Researcher: The target is an HTH arsR-type domain-containing protein: MENYLSARFNALGDATRLAVVERLSGGSQTVSDLAKAHPMVLSAFTKHLGILERAGLITTEKVGRVRICHLNHAAMADLEGWLTDRQALWNRRLHRLERLIQSEKDDLP

The starting antibody Fv, numbered sequentially along each chain, is: VH: QVQLVQSGAEVKKPGASVKVSCKGSGYNIASYPMHWVRQAPGQRLEWIGEIYAGLDYTKYNQKFKGRVTLTVDISASTAYMELSSLRSEDTAVYYCARLLLDYGDEHAPDIWGQGTLVTVSS VL: DVVMTQSPLSLPVTPGEPASISCRSSQSLLFPDGDSYLNWYLQKPGQSPQLLIYGASNRASGVPDRFSGSGSGTDFTLKISRVEAEDVGVYYCMQGLLAPLTFGQGTKVEIK

Predicted starting complex, target first:
Amino acid sequence: MENYLSARFNALGDATRLAVVERLSGGSQTVSDLAKAHPMVLSAFTKHLGILERAGLITTEKVGRVRICHLNHAAMADLEGWLTDRQALWNRRLHRLERLIQSEKDDLP
Amino acid sequence: QVQLVQSGAEVKKPGASVKVSCKGSGYNIASYPMHWVRQAPGQRLEWIGEIYAGLDYTKYNQKFKGRVTLTVDISASTAYMELSSLRSEDTAVYYCARLLLDYGDEHAPDIWGQGTLVTVSS
Amino acid sequence: DVVMTQSPLSLPVTPGEPASISCRSSQSLLFPDGDSYLNWYLQKPGQSPQLLIYGASNRASGVPDRFSGSGSGTDFTLKISRVEAEDVGVYYCMQGLLAPLTFGQGTKVEIK
């Protein structure tokens, strides 16, 4: 859906949130380990995680005494697919323009 | 009603350790971050660190590097701040303070303990 | 560390008159959503700090509406529209965004 696609790109448009997603691409992490890597206090950091989770880019689960943060790989694949589709669309438009230009040249005496 | 009640005043010699307790009532101590702050006589407030037992999380002011330990005993509903290798400049009133944590909404501790005077003198 | 600078440091007031305290941070306290992580506390003589304002402009529960906060980013102001005798004490601004959390020097408000 276009609504949550826009929310997902907006959620990635912040340096802290982008860094979190990049770190989670290497494997799931505890919320505590993620938070320790950033200079902000816990309350400010978890606000970023909330934005990512509401956008569907991450999930969290409680395992014993810790909370584990997982990257939503399907959501990331959706974003990648959208970008790839836009690139393919632009390439087709350029190819059609190339054919039109060649066709007008062929009509010249 | 939410309350934070701290242990009584302490007098210590340089080089000793102190462990200040902060008992929470009226709420689940594991569900909220606890901050520790101190105030030396005539000085501004100074942050020591934060602990959130529900996430197994601590963060310390690097000024106290290696000298402070924050813990929570959930069953006793009590947070602790232990400061080691005490110096005369550690003489201060020590406070615990609670933060209500919900993703994105909380900016500052809202409930404070009464303070614990720690005096370090020869 | 984020340096918090208050002015004035001493503020003698006449009851019923307005008072204004400014606070400047050495770094922006803005979160990307537009929230400013600037808070104001009052510490009355012999008491623990009492939260007055959070998020630059929001009054904490039970705080009279004569207290108001304004500002964003790095420049902030606390105003008391009509000072009362119970308002004496030391006022601190505090940034709640970056560790270590840091406080201003304090502004001592007293009746002249």

Modeller: All structures and binding outcomes here are predictions, with no experimental measurements behind them.

Researcher: VL Phe31, in CDR-L1, rests against target Lys47 and His48. Does the antibody bind better with VL Phe31 to Trp?

Modeller: No, it is predicted to bind worse. Trp keeps both contacts and reaches target Ile51. The added contact doesn't explain the loss, though the larger ring may fit awkwardly.

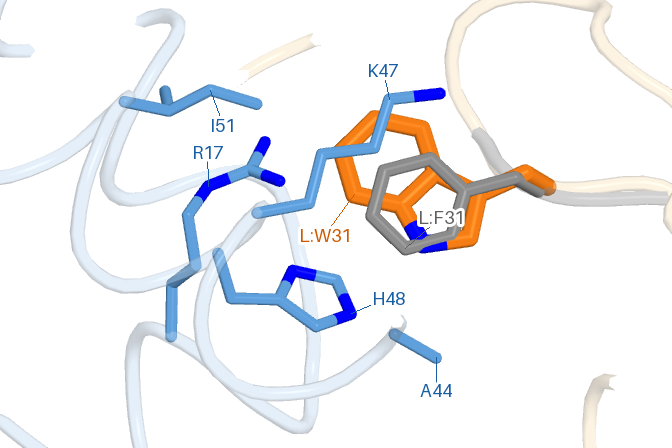
VL Phe31 to Trp near target Lys47, His48 and Ile51, with the old side chain gray, the new one orange and target residues blue. Here and below, any dashes link polar atoms that lie close in one sampled model; only those that persist from model to model count as bonds in the text.

Researcher: In CDR-H2, VH Glu50 hydrogen-bonds to the target's Leu42 backbone, and VH Leu55 meets target Leu42 and Arg67. In CDR-H3, VH Tyr103 has no stable contact and VH Gly104 grazes target Lys47. What follows from VH Glu50 to Tyr, Leu55 to Tyr, Tyr103 to Trp and Gly104 to Ser?

Modeller: Predicted binding becomes far weaker, and the antibody cannot be placed reliably on the target. All four replacements add bulk, so crowding is plausible, but none can be singled out.

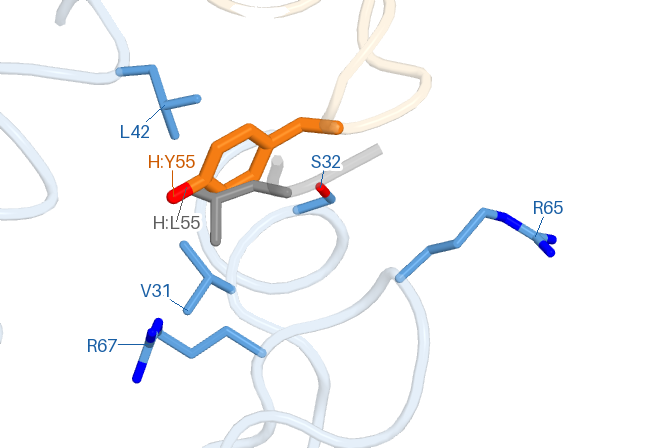
VH Leu55 to Tyr near target Val31, Leu42 and Arg67.

Researcher: VH Glu106, in CDR-H3, brushes target Ser43. In CDR-L3, VL Gly96 skims target Val41 and VL Leu98 covers target Pro39 and Met40. Do VH Leu55 to Glu and Glu106 to Tyr, with VL Gly96 to Phe and Leu98 to Ile, strengthen the hold?

Modeller: No, modelled binding gets weaker. VH Glu55 gains hydrogen bonds to target Ser32 and Arg67 but leaves Leu42, while VL Ile98 makes only glancing contact. Lost nonpolar packing may outweigh the new bonds.

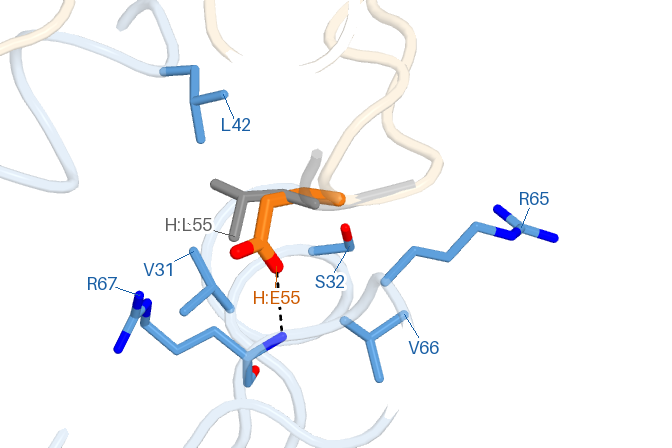
VH Leu55 to Glu near target Ser32, Leu42, Val66 and Arg67.

Researcher: VH Gly54, in CDR-H2, just reaches target Arg65. Is the VH Gly54 to Glu variant an improvement over the reference, still the starting design?

Modeller: No, it is predicted to be on par. Glu approaches target Lys62, Arg65 and Arg67 without forming a salt bridge. Merely lying near opposite charges seems insufficient.

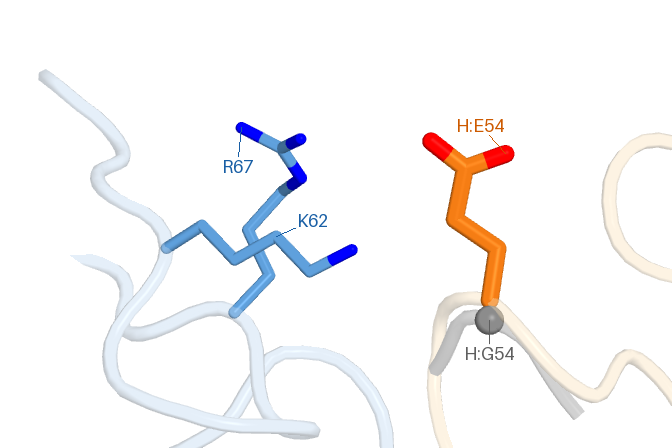
VH Gly54 to Glu near target Lys62 and Arg67.

Researcher: VL Leu97, in CDR-L3, shares a backbone-to-backbone hydrogen bond with target Val41. Does VL Leu97 to Phe strengthen or weaken the complex?

Modeller: Neither, in the prediction. The ring adds contact with target Ala44 and the bond survives. This position probably contributes mainly through its backbone.

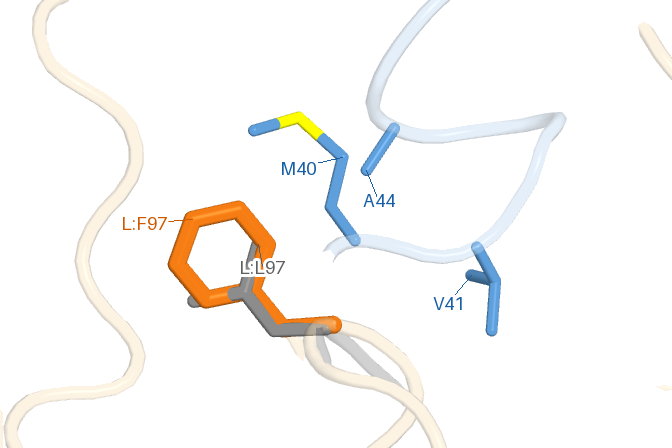
VL Leu97 to Phe near target Met40, Val41 and Ala44.

Researcher: VH Ala53, in CDR-H2, lightly touches target Arg65. Is binding better with VH Ala53 to Asp and Gly104 to Asp, plus VL Phe31 to Tyr and Gly96 to Met?

Modeller: No, it is computed to be worse. VH Asp53 forms a salt bridge with target Arg65, VL Tyr31 hydrogen-bonds to target Lys47 and His48, and the other two stay peripheral. The new bonds may not repay the cost of stripping water from polar groups.

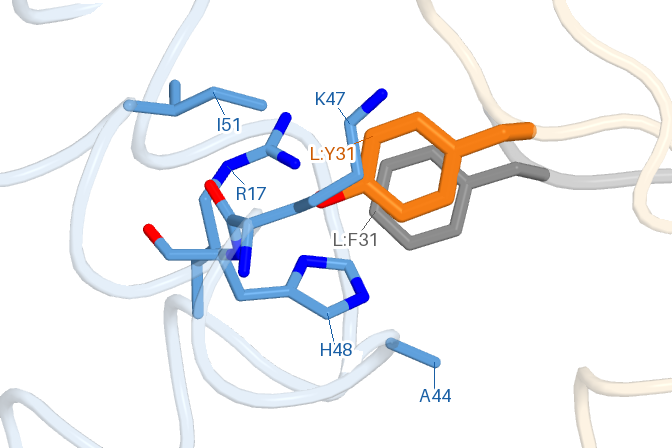
VL Phe31 to Tyr near target Arg17, Lys47 and His48.

Researcher: VH Tyr57, in CDR-H2, lies across target Ser32, Ala35, Lys36 and Leu42. VL Asp35, in CDR-L1, forms a salt bridge with target Lys47. Do VH Leu55 to Ile and Tyr57 to His, with VL Asp35 to Thr and Leu98 to Val, tighten the hold?

Modeller: No, predicted binding weakens. Both new VH residues pack only against target Leu42, VL Thr35 trades the salt bridge for a hydrogen bond, and VL Val98 loses target Met40. Any of these losses could contribute.

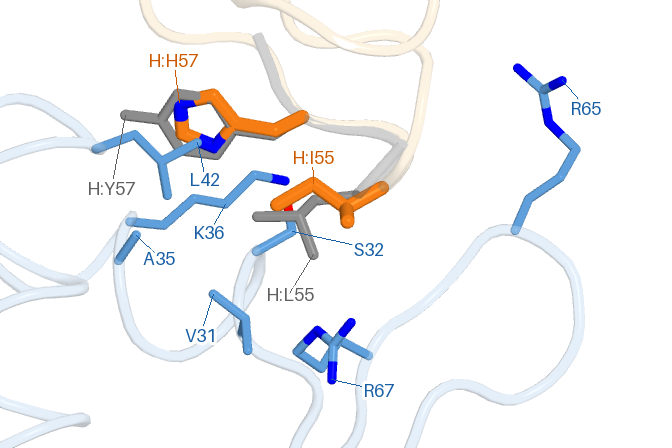
VH Leu55 to Ile and Tyr57 to His near target Ser32, Ala35, Lys36 and Leu42.

Researcher: VL Leu101, in CDR-L3, sits against target Val41. Does VL Leu101 to Ile improve on the reference?

Modeller: Yes, it is a predicted improvement and becomes the reference. Ile still meets target Val41. Elsewhere, VH Glu50 gains packing with target Leu42 and VL Phe31 with target Ile51, while VL Leu98 leaves target Pro39. Branching nearer the backbone may subtly reseat the interface.

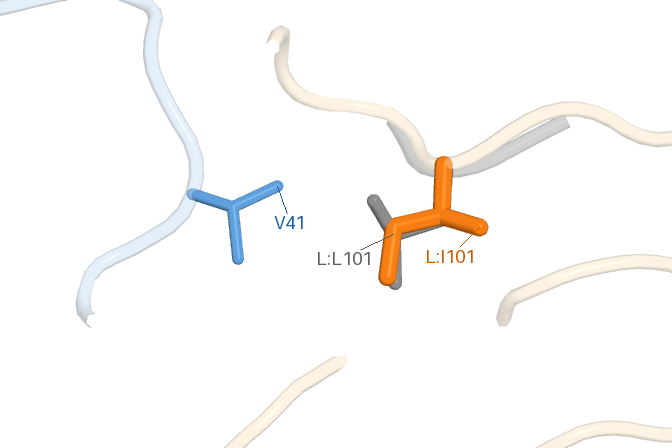
VL Leu101 to Ile beside target Val41.

Researcher: VL Asp33, in CDR-L1, also pairs with the charge of target Lys47. What does VL Asp33 to Gln do to the complex?

Modeller: Its predicted strength stays about the same. Gln gives up the salt bridge and hydrogen-bonds to target Asn10. That may compensate, especially with VL Asp35 still holding the lysine.

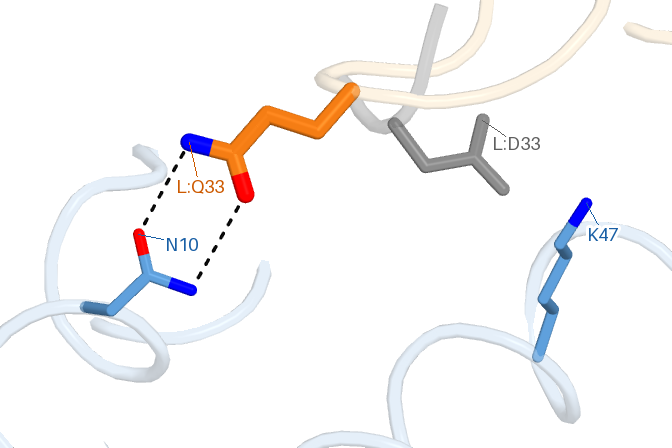
VL Asp33 to Gln near target Asn10 and Lys47.

Researcher: VL Phe31 now touches target Lys47, His48 and Ile51. Does VL Phe31 to Tyr alone strengthen or weaken the complex?

Modeller: It weakens the modelled complex. Tyr hydrogen-bonds to target Ala44 and His48 but loses Ile51. Together with the Trp result, this suggests the site disfavors aromatic side chains larger than Phe.

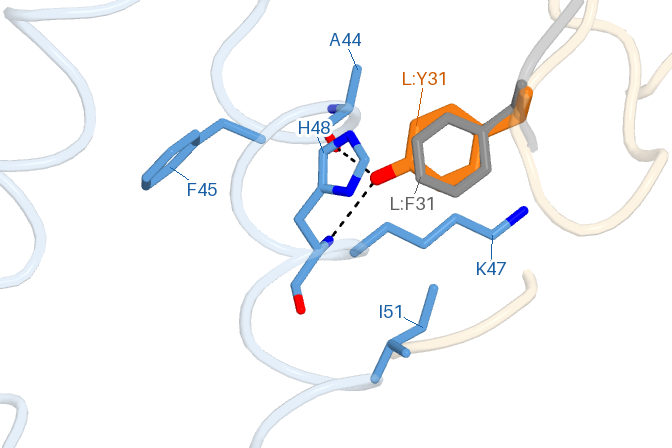
VL Phe31 to Tyr near target Ala44, His48 and Ile51.

Researcher: VH Tyr52, in CDR-H2, leans on target Leu42, and VL Tyr37, in CDR-L1, on target Ala44. Is binding better with VH Tyr52 to Gln and Tyr57 to Trp, plus VL Tyr37 to Phe and Ile101 to Leu?

Modeller: No, it is predicted to be far worse. All four positions keep their partners, although VH Lys59 loses its hydrogen bond to target Met40. Undoing the favorable VL Ile101 probably costs something, but the contacts don't explain so large a drop.

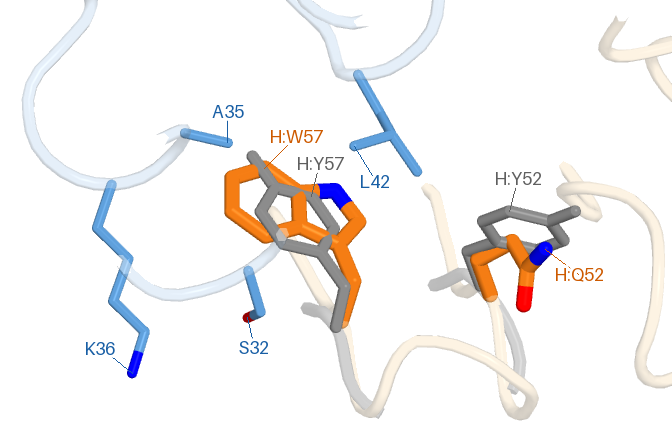
VH Tyr57 to Trp and Tyr52 to Gln near target Ser32, Ala35, Lys36 and Leu42.

Researcher: The backbone of VL Ala99, in CDR-L3, hydrogen-bonds to that of target Pro39. What consequence does VL Ala99 to Met have?

Modeller: Computed binding becomes weaker. Met keeps the bond and touches target Met40 and Val41, but VH Lys59 loses its bonds to target His38 and Met40, and VH Leu55 leaves target Leu42. The longer side chain seems to disturb the neighboring VH contacts.

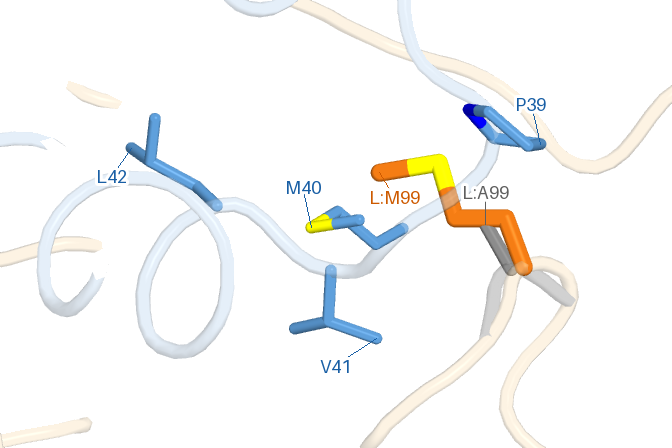
VL Ala99 to Met near target Pro39, Met40 and Val41.

Researcher: In the reference, VH Lys59 in CDR-H2 bonds to the target backbone at His38 and Met40. VH Asp105 has no regular partner, VH Glu106 rests on target Ser43, and VL Leu98 on target Met40. Do VH Lys59 to Val, Asp105 to Tyr and Glu106 to Lys, with VL Leu98 to Glu, strengthen the hold?

Modeller: No, predicted binding gets far weaker. None of the new VH residues keeps a stable contact, and VL Glu98 only skims the target. Val cannot replace lysine's side-chain hydrogen bonds, a plausible cause that this variant doesn't isolate.

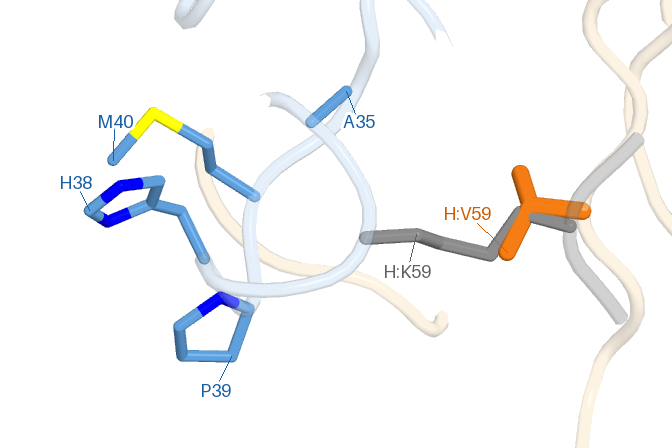
VH Lys59 to Val near target His38, Pro39 and Met40.

Researcher: Is VH Glu106 to Gly, removing the side chain that rests on target Ser43, an improvement over the reference?

Modeller: Yes, the prediction improves, and this variant becomes the reference. Gly hydrogen-bonds to target Ser43 through its backbone. Its small size and flexibility may let CDR-H3 settle more comfortably.

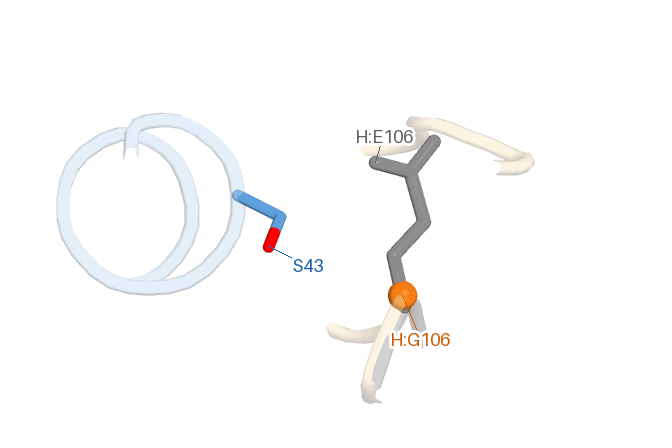
VH Glu106 to Gly beside target Ser43.

Researcher: VH Tyr52 touches target Leu42, while VH His107, in CDR-H3, has no lasting contact. VL Phe31 and Pro32 both meet target His48. Do VH Tyr52 to His and His107 to Asp, with VL Phe31 to Asp and Pro32 to Ser, strengthen or weaken the complex?

Modeller: They strengthen the predicted complex, and all four enter the reference. VL Asp31 forms a salt bridge with target Lys47, and VL Ser32 hydrogen-bonds to target Asp14. VL Asp33 gains a bridge to target Arg17, though it also nears the like charge of Asp14.

VH His52 stays on target Leu42, joined by VH Pro33. VH Asp107 has no stable partner, and VH Gly106 loses its hydrogen bond. Better charge matching by CDR-L1 is a likely explanation, but the credit belongs to the set.

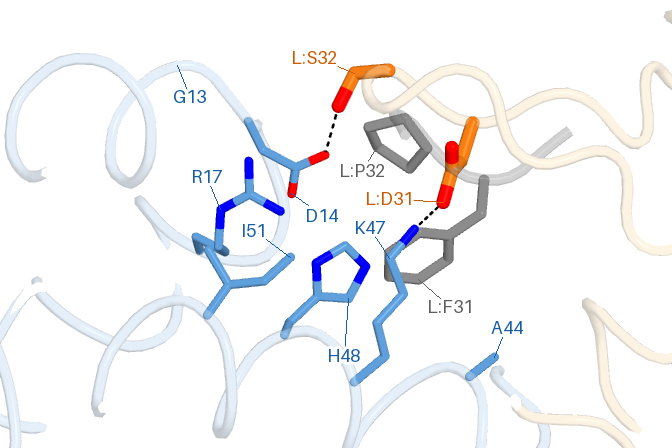
VL Phe31 to Asp and Pro32 to Ser near target Asp14, Arg17, Lys47 and His48.

Researcher: VL Asp35 still has its salt bridge to target Lys47. Is binding better with VL Asp35 to Gln?

Modeller: No, it is expected to be worse. Gln finds no stable contact, and VL Asp33 loses target Arg17. The acid at VL position 35 may help anchor the whole loop.

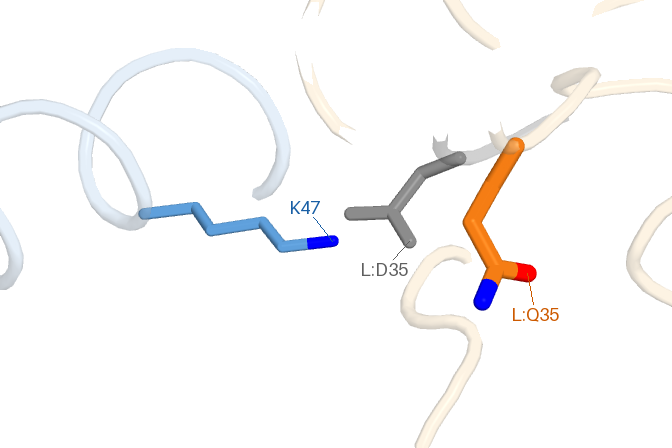
VL Asp35 to Gln near target Lys47.

Researcher: VL Tyr37 touches target Ala44 and now hydrogen-bonds to target Lys47. What consequence does VL Tyr37 to Trp have?

Modeller: Modelled binding becomes weaker. Trp spreads over target Ser43, Ala44 and Lys47 but loses the hydrogen bond. Extra surface apparently cannot replace a well-placed hydroxyl.

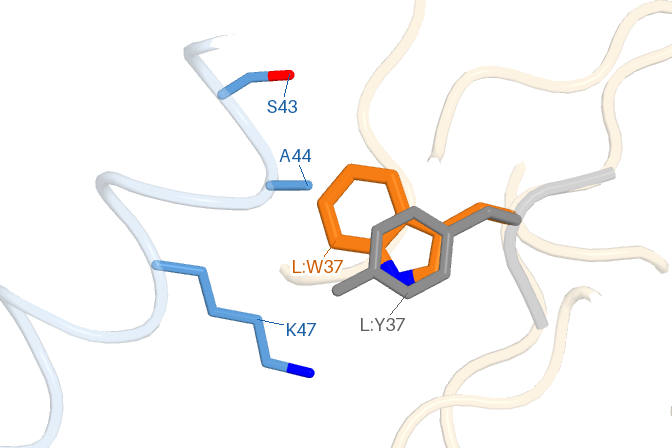
VL Tyr37 to Trp near target Ser43, Ala44 and Lys47.

Researcher: Which variant is best overall?

Modeller: The one combining VH Tyr52 to His, Glu106 to Gly and His107 to Asp with VL Phe31 to Asp, Pro32 to Ser and Leu101 to Ile. It is predicted to bind far better than the start, with a confidently modelled interface.

Its sequence is: VH: QVQLVQSGAEVKKPGASVKVSCKGSGYNIASYPMHWVRQAPGQRLEWIGEIHAGLDYTKYNQKFKGRVTLTVDISASTAYMELSSLRSEDTAVYYCARLLLDYGDGDAPDIWGQGTLVTVSS VL: DVVMTQSPLSLPVTPGEPASISCRSSQSLLDSDGDSYLNWYLQKPGQSPQLLIYGASNRASGVPDRFSGSGSGTDFTLKISRVEAEDVGVYYCMQGLLAPITFGQGTKVEIK

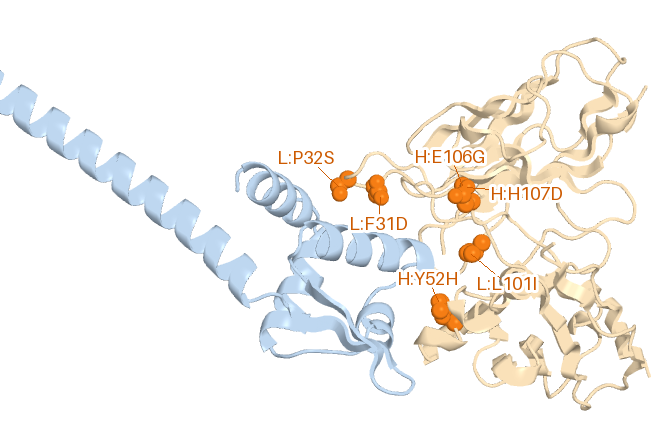
The final complex, with the target pale blue, the antibody pale orange and side chains that differ from the start as orange spheres.

Researcher: What does this target want from a binder?

Modeller: Along target His38 to Leu42, the predictions favor close packing and hydrogen bonds to the backbone. VH Glu50 and Lys59 supply those bonds through their side chains, and VL Leu97 and Ala99 through their backbones. VL Ile101 suits target Val41, and VL Leu98 covers target Pro39. Rings at VH positions 52 and 57 flank target Leu42, with VH Leu55 against target Val31 and Arg67.

Around target Lys47, they favor an acidic, polar CDR-L1, especially VL Asp35 and the hydroxyl-bearing Tyr37. VL Asp31 and Ser32 are supported only as part of a group. Near target Ser43, Gly is preferred to Glu at VH position 106.

They argue against larger rings at VL positions 31 and 37, a long side chain at VL position 99, and removing the charge at VL position 35.